Computational notebook: substitutions in an antibody Fv against a TfoX family protein

The target is a TfoX family protein from Sphingobacteriaceae, and the sequence used may be only one domain of it. The binder is an antibody Fv, a heavy variable domain (VH) paired with a light one (VL). All structures here are models, and whether a substitution strengthened or weakened binding was likewise computed, never checked by experiment. Residues are numbered sequentially along each chain, not by an antibody numbering scheme.

Target sequence: MKRMYDLQMADRIRELLVDHEDVIEKMMFNGLCFMVDDKMLICVTNDDLLCRIGEASAAEELGKGTCRQMIMRGRASKHFVYVPIEAAAHEKDLKYWVGLCLNFNPQAESSKRNK
Starting design: VH: EVQLVESGGGLIQPGGSLRLSCVVSGFKLRKYVMSWIRQAPGKGLEWVSVIITKAIIDYADSVKGRFTISRDSSQNTLYLQMNSLRAEDTAVYYCAREQNKLDAWGQGTLVTVSS VL: DIQMTQSPSPLSASVGDRVTITCQASQDIVFRLNWYQQKPGKAPKLLIHDASKLQAGVPSRFSGSGSGTDFTFTISSLQPEDIATYYCQQSRNYPRTFGGGTKVEIK

The predicted pose of the binder on its target:
């Protein structure tokens, strides 16, 4: 059976977010998305992390060539990057990406309200 | 409104210990990255420590192994445990809320380390 | 660590003057640069984030520009209440690092 996302990476992210009271997990972007304060924080697919890190951080990380720009509806997203799962294999690297996401999250806009 | 109030500063001998507290109101502490910044008398600003989650913490090299950042989200309180204090730790200590910028600061609490 | 070099320090100017403070990063920080104002005995106050974005409630005489390694902070017409020390700070990496500060005084 083919998994929809990397289960071990999802568990690692859960451990890093253990003291956040308002984390909701939703299936989105062909993976498992961690929602903090009703905003996408980070999504895990089989191959990548989709990281919402904001414009300044995204521009810097894209310039390094270790991640890819997110294209949505034919337009580049300024706040998001795709990071290969293997680039976060070490705990220090995953902490780096989750840290960038959490630093941006309070500024992020809630994009959807479905009730 | 957003407020941060530090306490716990005072006069201490070298080698002693102090615990600083920062009580926040107007926001939930857990939803933000939180930092301690210090300023020696007549000097500039120096970052001391950050807590992103209890699993994602970092320290300035000058305080690693001596200082411990923590938080109690149920009490909306950030802490800085300072052990093995040295004269060069003498400073006003500020807590600050972070989202890629230090957008809210406390009034500071003075720590004086002197024989 | 990313070093931030700030100049001039100190700076004397007259009320109404255009004041310019520069900040140079030891490596490329894109536009991840903030500016703070600190008055004597007070905590720093964030004025500008991401090089050029003005915080709400901050007077429009304050502005910032730059990217990469070279950044500029400007007060278009210095007012008496602008007497303070100004700091730049990079938000690319931890440790967060600050410039040495520019104390702005009235002649």
């Amino acid at each position: 059976m083919k998994r929809m996302y990397d289960l071990q990476m999802a568990d690692r992210i859960r451990e890093l977010l253990v003291d956040h009271e308002d984390v909701i997990e939703k299936m989105m972007f062909n993976g498992l998305c961690f929602m903090v304060d009703d905003k996408m924080l980070i999504c895990v697919t089989n191959d990548d992390l989709l990281c919402r890190i904001g414009e300044a951080s995204a521009a810097e990380e894209l310039g390094k060539g270790t991640c890819r720009q997110m294209i949505m509806r034919g337009r580049a997203s300024k706040h998001f990057v795709y990071v290969p799962i293997e680039a976060a294999a070490h705990e220090k690297d995953l902490k780096y990406w989750v840290g960038l996401c959490l630093n941006f999250n309070p500024q992020a806009e809630s994009s959807k309200r479905n009730k | 409104e957003v407020q941060l109030v530090e306490s716990g500063g005072g006069l201490i001998q070298p080698g002693g210990s102090l615990r600083l507290s920062c009580v926040v109101s107007g926001f939930k502490l857990r939803k933000y990255v939180m930092s301690w910044i210090r300023q020696a008398p007549g000097k500039g600003l120096e970052w001391v420590s950050v807590i992103i989650t209890k699993a994602i913490i970092d320290y300035a090299d000058s305080v690693k192994g001596r200082f411990t950042i923590s938080r109690d989200s149920s009490q909306n309180t950030l802490y800085l445990q300072m052990n093995s204090l040295r004269a060069e730790d003498t400073a006003v200590y500020y807590c600050a809320r972070e989202q890629n910028k230090l957008d809210a600061w406390g009034q500071g609490t003075l720590v004086t380390v002197s024989s | 660590d990313i070093q931030m070099t700030q100049s001039p320090s100190p700076l004397s100017a007259s009320v109404g003057d255009r004041v310019t403070i520069t900040c140079q990063a030891s490596q490329d920080i894109v536009f991840r640069l903030n500016w703070y104002q600190q008055k004597p005995g007070k905590a720093p106050k964030l004025l500008i984030h991401d090089a050029s974005k003005l915080q709400a409630g901050v007077p429009s005489r304050f502005s910032g520009s730059g990217s990469g390694t070279d950044f500029t902070f400007t007060i278009s017409s210095l007012q008496p209440e602008d007497i303070a020390t100004y700091y730049c700070q990079q938000s690319r990496n931890y440790p967060r690092t600050f410039g040495g500060g520019t104390k702005v005084e009235i002649k």

The modelled site combines helix surfaces with loops. One helix ends in Glu15, Leu16 and Leu17 and runs into an acidic loop, Asp19 to Asp22, with Asp37 on another loop nearby. A second helical stretch offers Ala56, Ser57, Glu60 and Lys64. A third, from Lys95 to Gln107, presents Val98, Gly99, Leu102, Asn103 and Pro106. In the starting model, VH covered the acidic loop and much of the third helix, while VL sat mainly over the second.

The first design carried E98N in CDR-H3 of VH. Glu98 had only grazed the target's Asn103. Predicted binding was much weaker, and the starting design remained the best design so far. The model gave no trustworthy placement for the variant, so its new contacts could not be read. The substitution removed a negative charge, but the slight contact it replaced does not explain so large a drop.

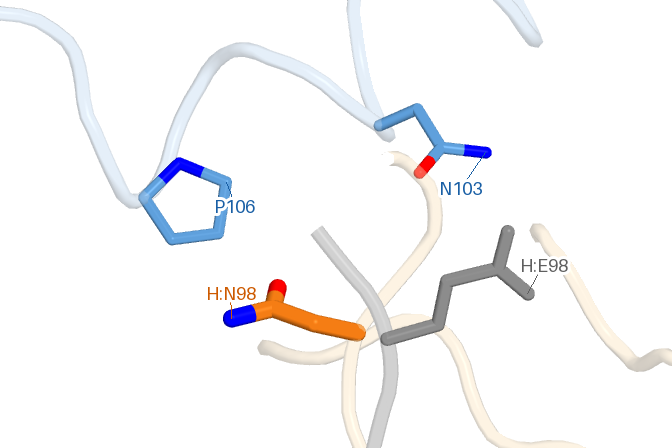
Close-up of VH E98N, laid onto the earlier design's pose, with target residues Asn103 and Pro106; the old side chain is gray, the new one orange and the target blue. In every panel, a dashed line is a polar contact in that particular model; a bond that most other predictions lack is treated as absent in the text.

Next came Y32V in CDR-H1 of VH. Tyr32 had lain against the target's Pro106. The computed result was again much weaker binding, and the substitution was dropped. No reliable pose emerged. Valine is smaller and lacks the aromatic ring, so it probably could not cover the proline as tyrosine did.

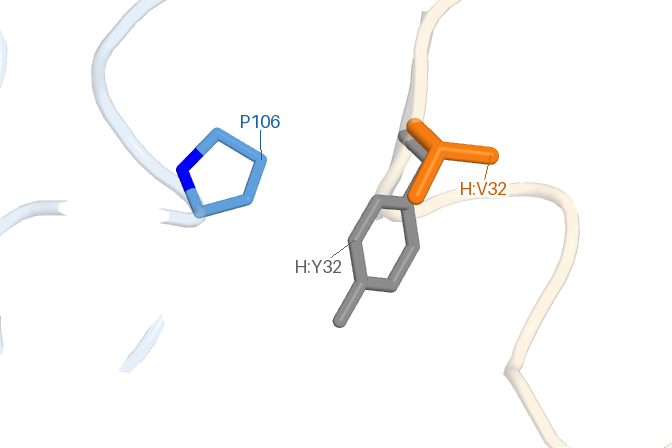
Close-up of VH Y32V with target residue Pro106.

The next design tested I52N in CDR-H2 of VH. Ile52 had been in contact with the target's Gly99 and Leu102, a greasy part of the third helix. Predicted binding became much weaker, and Ile52 was kept. The complex could not be modelled with confidence. A likely reason is polarity: asparagine's amide is a poor partner for leucine.

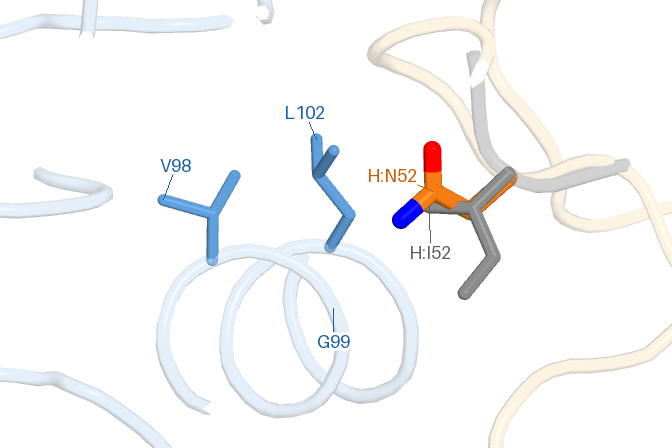
Close-up of VH I52N, laid onto the earlier design's pose, with target residues Val98, Gly99 and Leu102.

Two substitutions were then made together, R30H in VH and R96T in VL. VH Arg30 had touched the target's Asp19, His20 and Glu21, and its side chain had hydrogen-bonded to the backbone of Asp19. VL Arg96, in CDR-L3, had only brushed Asn103. The pair was predicted to bind much more weakly and was not carried forward. Neither new residue could be placed reliably. Losing arginine's positive charge beside the acidic loop may have contributed, but the pair cannot show which substitution mattered.

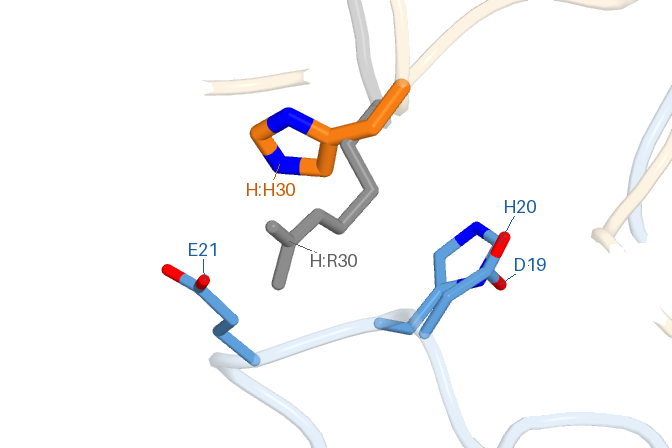
Close-up of VH R30H with target residues Asp19, His20 and Glu21.

Another pair followed, L29V+V33L, both in CDR-H1 of VH. Leu29 had made no lasting contact with the target, whereas Val33 had rested on Asn103. This time predicted binding was stronger, and both substitutions were carried forward in a new best design so far. Val29 still made no lasting contact, but Leu33 now reached Leu102 as well as Asn103. Elsewhere, the side chain of VH Gln99 gained a hydrogen bond to the backbone of Asn103 while losing its contact with Pro106, and VL Arg32 formed a salt bridge with Glu60. Leucine's extra bulk at position 33 is a plausible source of the gain, though the two changes were not separated.

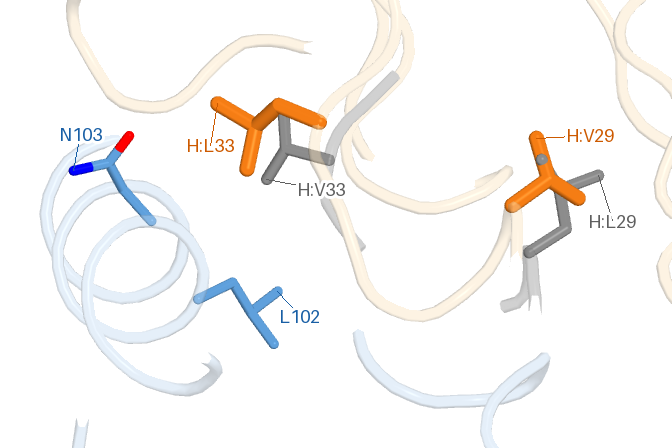
Close-up of VH V33L and L29V with target residues Leu102 and Asn103.

Position 33 was then revisited with L33S in VH, removing the leucine that touched Leu102 and Asn103. Predicted binding was much weaker, so Leu33 stayed. Ser33 hydrogen-bonded to Asn103 but no longer covered Leu102. VH Lys31 picked up a salt bridge with Asp22, yet the hydrogen bonds from Gln99 and Asn100 to Asn103 disappeared. The new polar contact apparently did not make up for the lost hydrophobic surface.

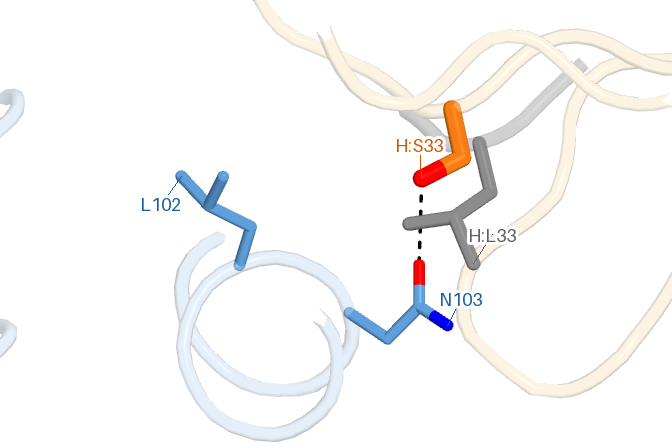
Close-up of VH L33S with target residues Leu102 and Asn103.

I56F changed another isoleucine in CDR-H2 of VH. Ile56 had nestled against the target's Leu16, Lys95 and Val98, where two helices come close to the loop. The larger phenylalanine was predicted to weaken binding by a wide margin, and the best design so far was unchanged. No dependable pose was found. Phenylalanine is also hydrophobic, so greasiness alone was not enough; its size and flat shape probably suited the spot poorly.

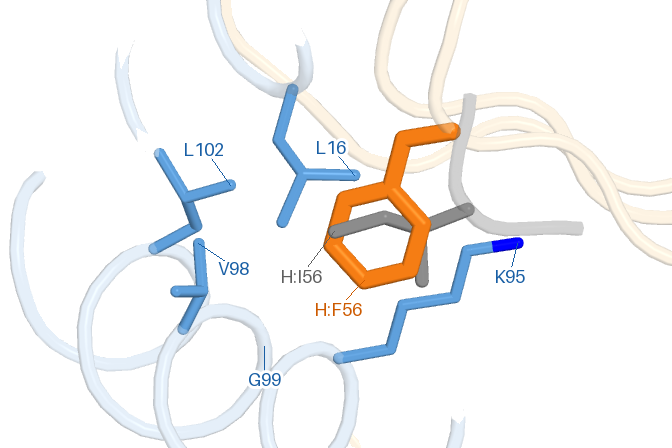
Close-up of VH I56F with target residues Leu16, Lys95, Val98, Gly99 and Leu102.

The following design combined L33Y in VH with R32K in VL. VH Leu33 was still in contact with Leu102 and Asn103. VL Arg32, in CDR-L1, hydrogen-bonded to Ser57 and both touched and salt-bridged Glu60. The pair came out much weaker in predicted binding and was set aside. Its contacts could not be resolved. Tyrosine may be too bulky for position 33, but since lysine keeps the positive charge of arginine, the result does not reveal how much VL contributed.

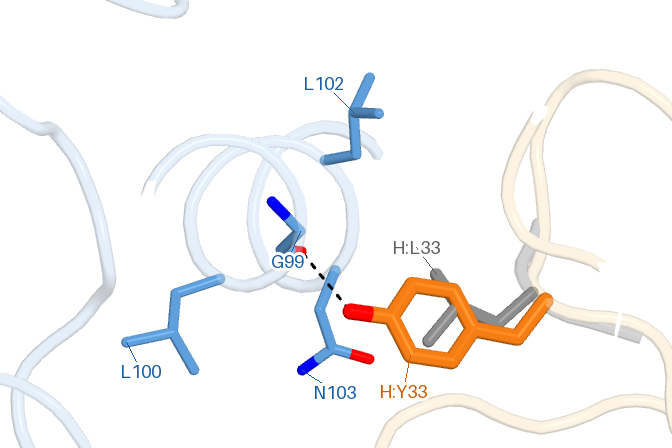
Close-up of VH L33Y with target residues Gly99, Leu100, Leu102 and Asn103.

VL R32Y then tested position 32 alone. Arg32 still held its hydrogen bond to Ser57 and its salt bridge with Glu60. Much weaker binding was predicted, and arginine was retained. The model offered no firm placement of the tyrosine. The simplest inference is that an uncharged ring cannot replace a positive charge facing the target's glutamate.

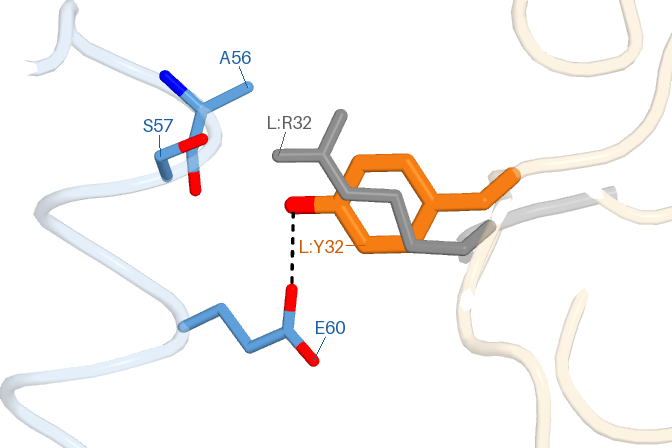
Close-up of VL R32Y with target residues Ala56, Ser57 and Glu60.

D50E+R92P were both made in VL. Asp50, in CDR-L2, had skimmed Ala56. Arg92, in CDR-L3, had contacted and salt-bridged Glu60 while sitting close to the like-charged Lys64. Together they gave much weaker predicted binding, and neither was kept. Glu50 made no steady contact, and Pro92 only grazed Glu60. In VH, some hydrogen bonds to the third helix were rearranged. Loss of the Arg92 salt bridge is a reasonable suspect, since proline has no charge to offer, but the pairing leaves the share of D50E open.

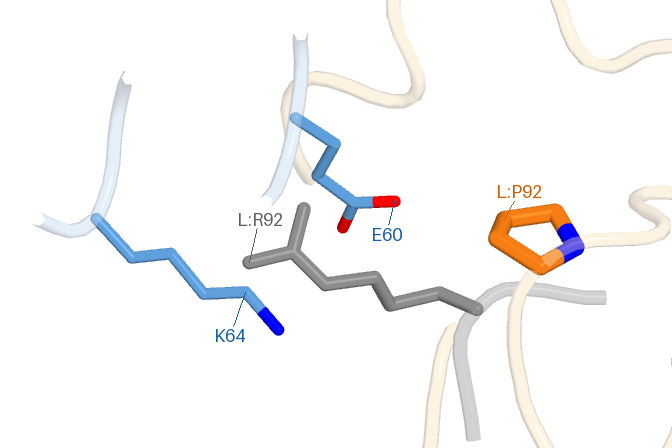
Close-up of VL R92P with target residues Glu60 and Lys64.

E98S+Q99L took the work back to CDR-H3 of VH. Glu98 had made slight contact with Asn103, and the side chain of Gln99 had hydrogen-bonded to that residue's backbone. Predicted binding was much weaker, leaving the best design so far in place. Both new residues merely skirted Asn103. Leucine cannot form the hydrogen bond that glutamine made, which may explain part of the loss; the contribution of E98S remains unknown.

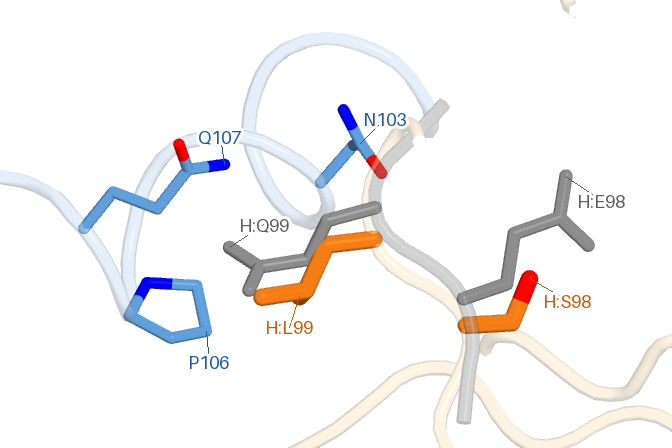
Close-up of VH Q99L and E98S with target residues Asn103, Pro106 and Gln107.

Q99L appeared again in Y32I+Q99L, also in VH. Tyr32 had covered Pro106, and Gln99 had held its hydrogen bond to the backbone of Asn103. The outcome was much weaker predicted binding, and both original residues stayed. Ile32 made no lasting contact with the target, while Leu99 rested on Asn103. Isoleucine lacks tyrosine's ring, which probably left Pro106 uncovered, though the loss of the glutamine may have added to the damage.

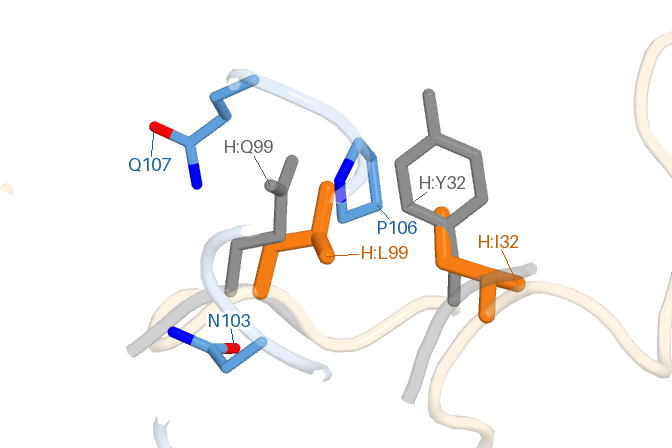
Close-up of VH Q99L and Y32I with target residues Asn103, Pro106 and Gln107.

V30S in VL addressed a residue of CDR-L1 that only grazed the target's Glu60. Predicted binding was about the same, and the substitution was not carried forward. Ser30 grazed Glu60 just as lightly. With so little contact on either side of the change, swapping a hydrophobic side chain for a polar one seems to have mattered little.

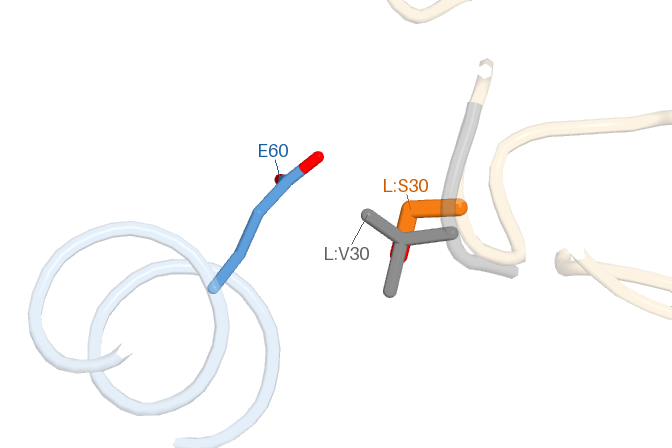
Close-up of VL V30S with target residue Glu60.

Next, R30T in VH was joined to R92Y in VL. In the best design so far, VH Arg30 lay only lightly against Asp19, His20 and Glu21, whereas VL Arg92 had its salt bridge with Glu60 and its crowding by Lys64. Predicted binding was weaker, though not drastically so, and the pair was dropped. The backbone of Thr30 hydrogen-bonded to His20, and Tyr92 contacted both Glu60 and Lys64. Both substitutions removed a positive charge near acidic target residues, which may account for the decline, but neither can be singled out.

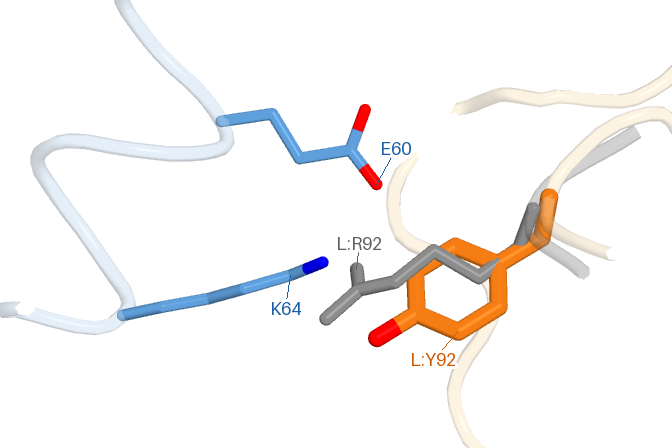
Close-up of VL R92Y with target residues Glu60 and Lys64.

K31S altered CDR-H1 of VH where Lys31 contacted and salt-bridged the target's Asp37. Predicted binding was stronger, so Ser31 joined Val29 and Leu33 in the best design so far. Serine hydrogen-bonded to Asp37 in place of the salt bridge. The contacts do not fully explain why this should be an improvement; they suggest only that a small polar residue can satisfy the aspartate without a full charge.

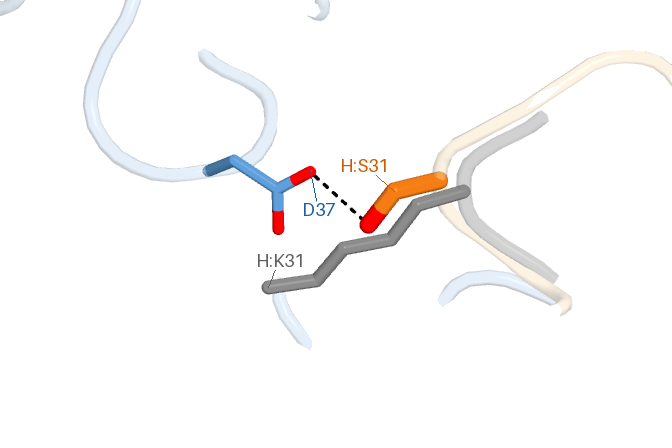
Close-up of VH K31S with target residue Asp37.

L33K in VH was paired with F31P in VL. VH Leu33 had been touching Leu102 and Asn103, and VL Phe31 had covered Ala56 and part of Glu60. The computation gave much weaker binding, and both substitutions were rejected. Lys33 contacted and hydrogen-bonded to Asn103 but lost Leu102, while Pro31 only skimmed Glu60. A charged side chain is a poor match for Leu102, and proline offers less surface than phenylalanine; either loss could have contributed.

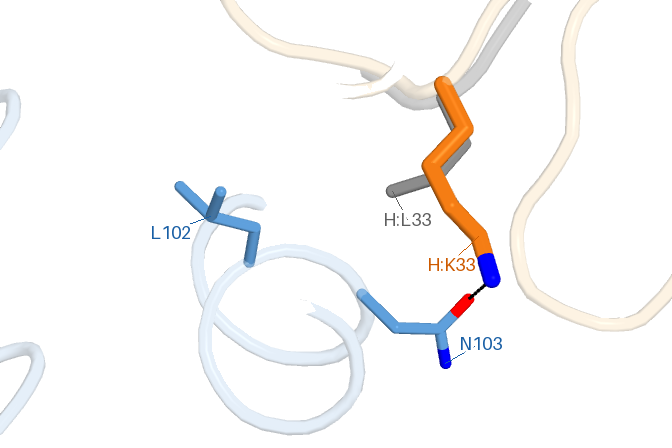
Close-up of VH L33K with target residues Leu102 and Asn103.

K28R, in CDR-H1 of VH, replaced a lysine that had no steady contact with the target. Predicted binding was about the same, and Lys28 was retained. Arg28 did form salt bridges with Asp22 and Asp37. The contacts leave it unclear why these brought no gain, though charge pairs at an exposed edge can be largely offset by the cost of giving up water.

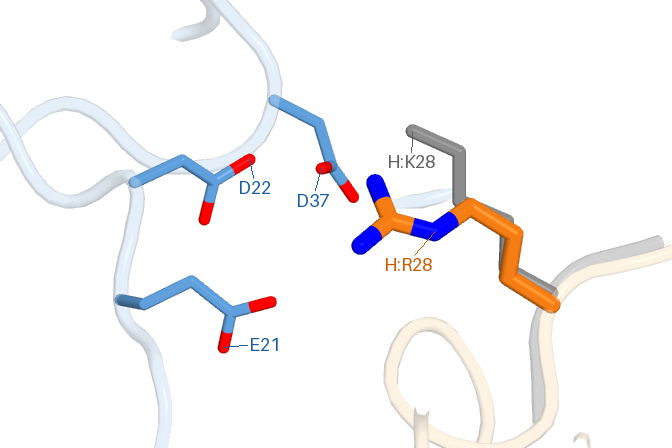
Close-up of VH K28R with target residues Glu21, Asp22 and Asp37.

T53L in VH was combined with R92Q in VL. The side chain of Thr53, in CDR-H2, had hydrogen-bonded to the backbone of Leu16 and touched His20; VL Arg92 still salt-bridged Glu60. Much weaker binding was predicted, and the best design so far stood. Neither new residue had a trustworthy position. Leucine cannot make threonine's hydrogen bond, and glutamine lacks arginine's charge, so either change could have hurt.

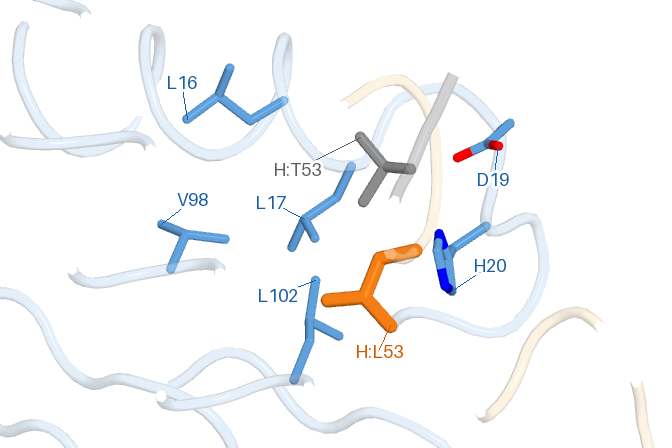
Close-up of VH T53L, laid onto the earlier design's pose, with target residues Leu16, Leu17, Asp19, His20, Val98 and Leu102.

The overall best was therefore the design carrying L29V+K31S+V33L in VH, with VL unchanged. Its predicted binding was much stronger than that of the starting design, and its interface was modelled with confidence. In that model, VH Arg30 also formed salt bridges with the target's Glu21 and Asp22.

Final design: VH: EVQLVESGGGLIQPGGSLRLSCVVSGFKVRSYLMSWIRQAPGKGLEWVSVIITKAIIDYADSVKGRFTISRDSSQNTLYLQMNSLRAEDTAVYYCAREQNKLDAWGQGTLVTVSS VL: DIQMTQSPSPLSASVGDRVTITCQASQDIVFRLNWYQQKPGKAPKLLIHDASKLQAGVPSRFSGSGSGTDFTFTISSLQPEDIATYYCQQSRNYPRTFGGGTKVEIK

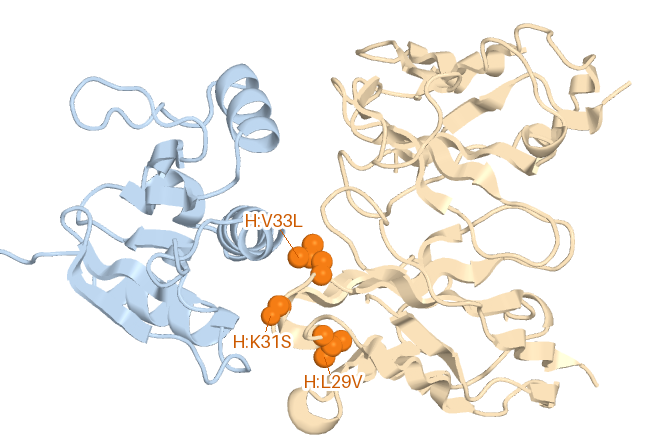
The whole final complex, with the target pale blue, the binder pale orange and the side chains that differ from the start shown as orange spheres.

Taken together, the predictions favor a binder that sets hydrophobic side chains from VH against the third helix and positive charge from VL against Glu60. At VH 33, leucine over Leu102 and Asn103 is favored: serine alone was much weaker, and tyrosine and lysine also failed, though each came with a VL change. VH 52 and 56 favor isoleucine, with polar asparagine disfavored at 52 and bulky phenylalanine at 56. VH 32 favors tyrosine against Pro106, since valine alone was much weaker and isoleucine fared no better in a pair.

On the VL side, arginine at 32 is favored over tyrosine, while lysine was tried only alongside another change. Arginine at 92 looks useful for Glu60, but proline, tyrosine and glutamine there were all tested in pairs. The same caution applies to keeping VH Arg30 near the acidic loop, VH Thr53 at Leu16 and VH Gln99 at Asn103. VH Glu98 is best left alone, although its contacts do not show why. Near Asp37, serine at VH 31 is favored over lysine, and the added charge of arginine at VH 28 brought no predicted benefit, so more positive charge is not automatically better. VL 30 tolerated serine and appears to matter little. The main things to avoid are polar or charged groups facing Leu102, oversized side chains beside Val98, and the loss of positive charge opposite Glu60.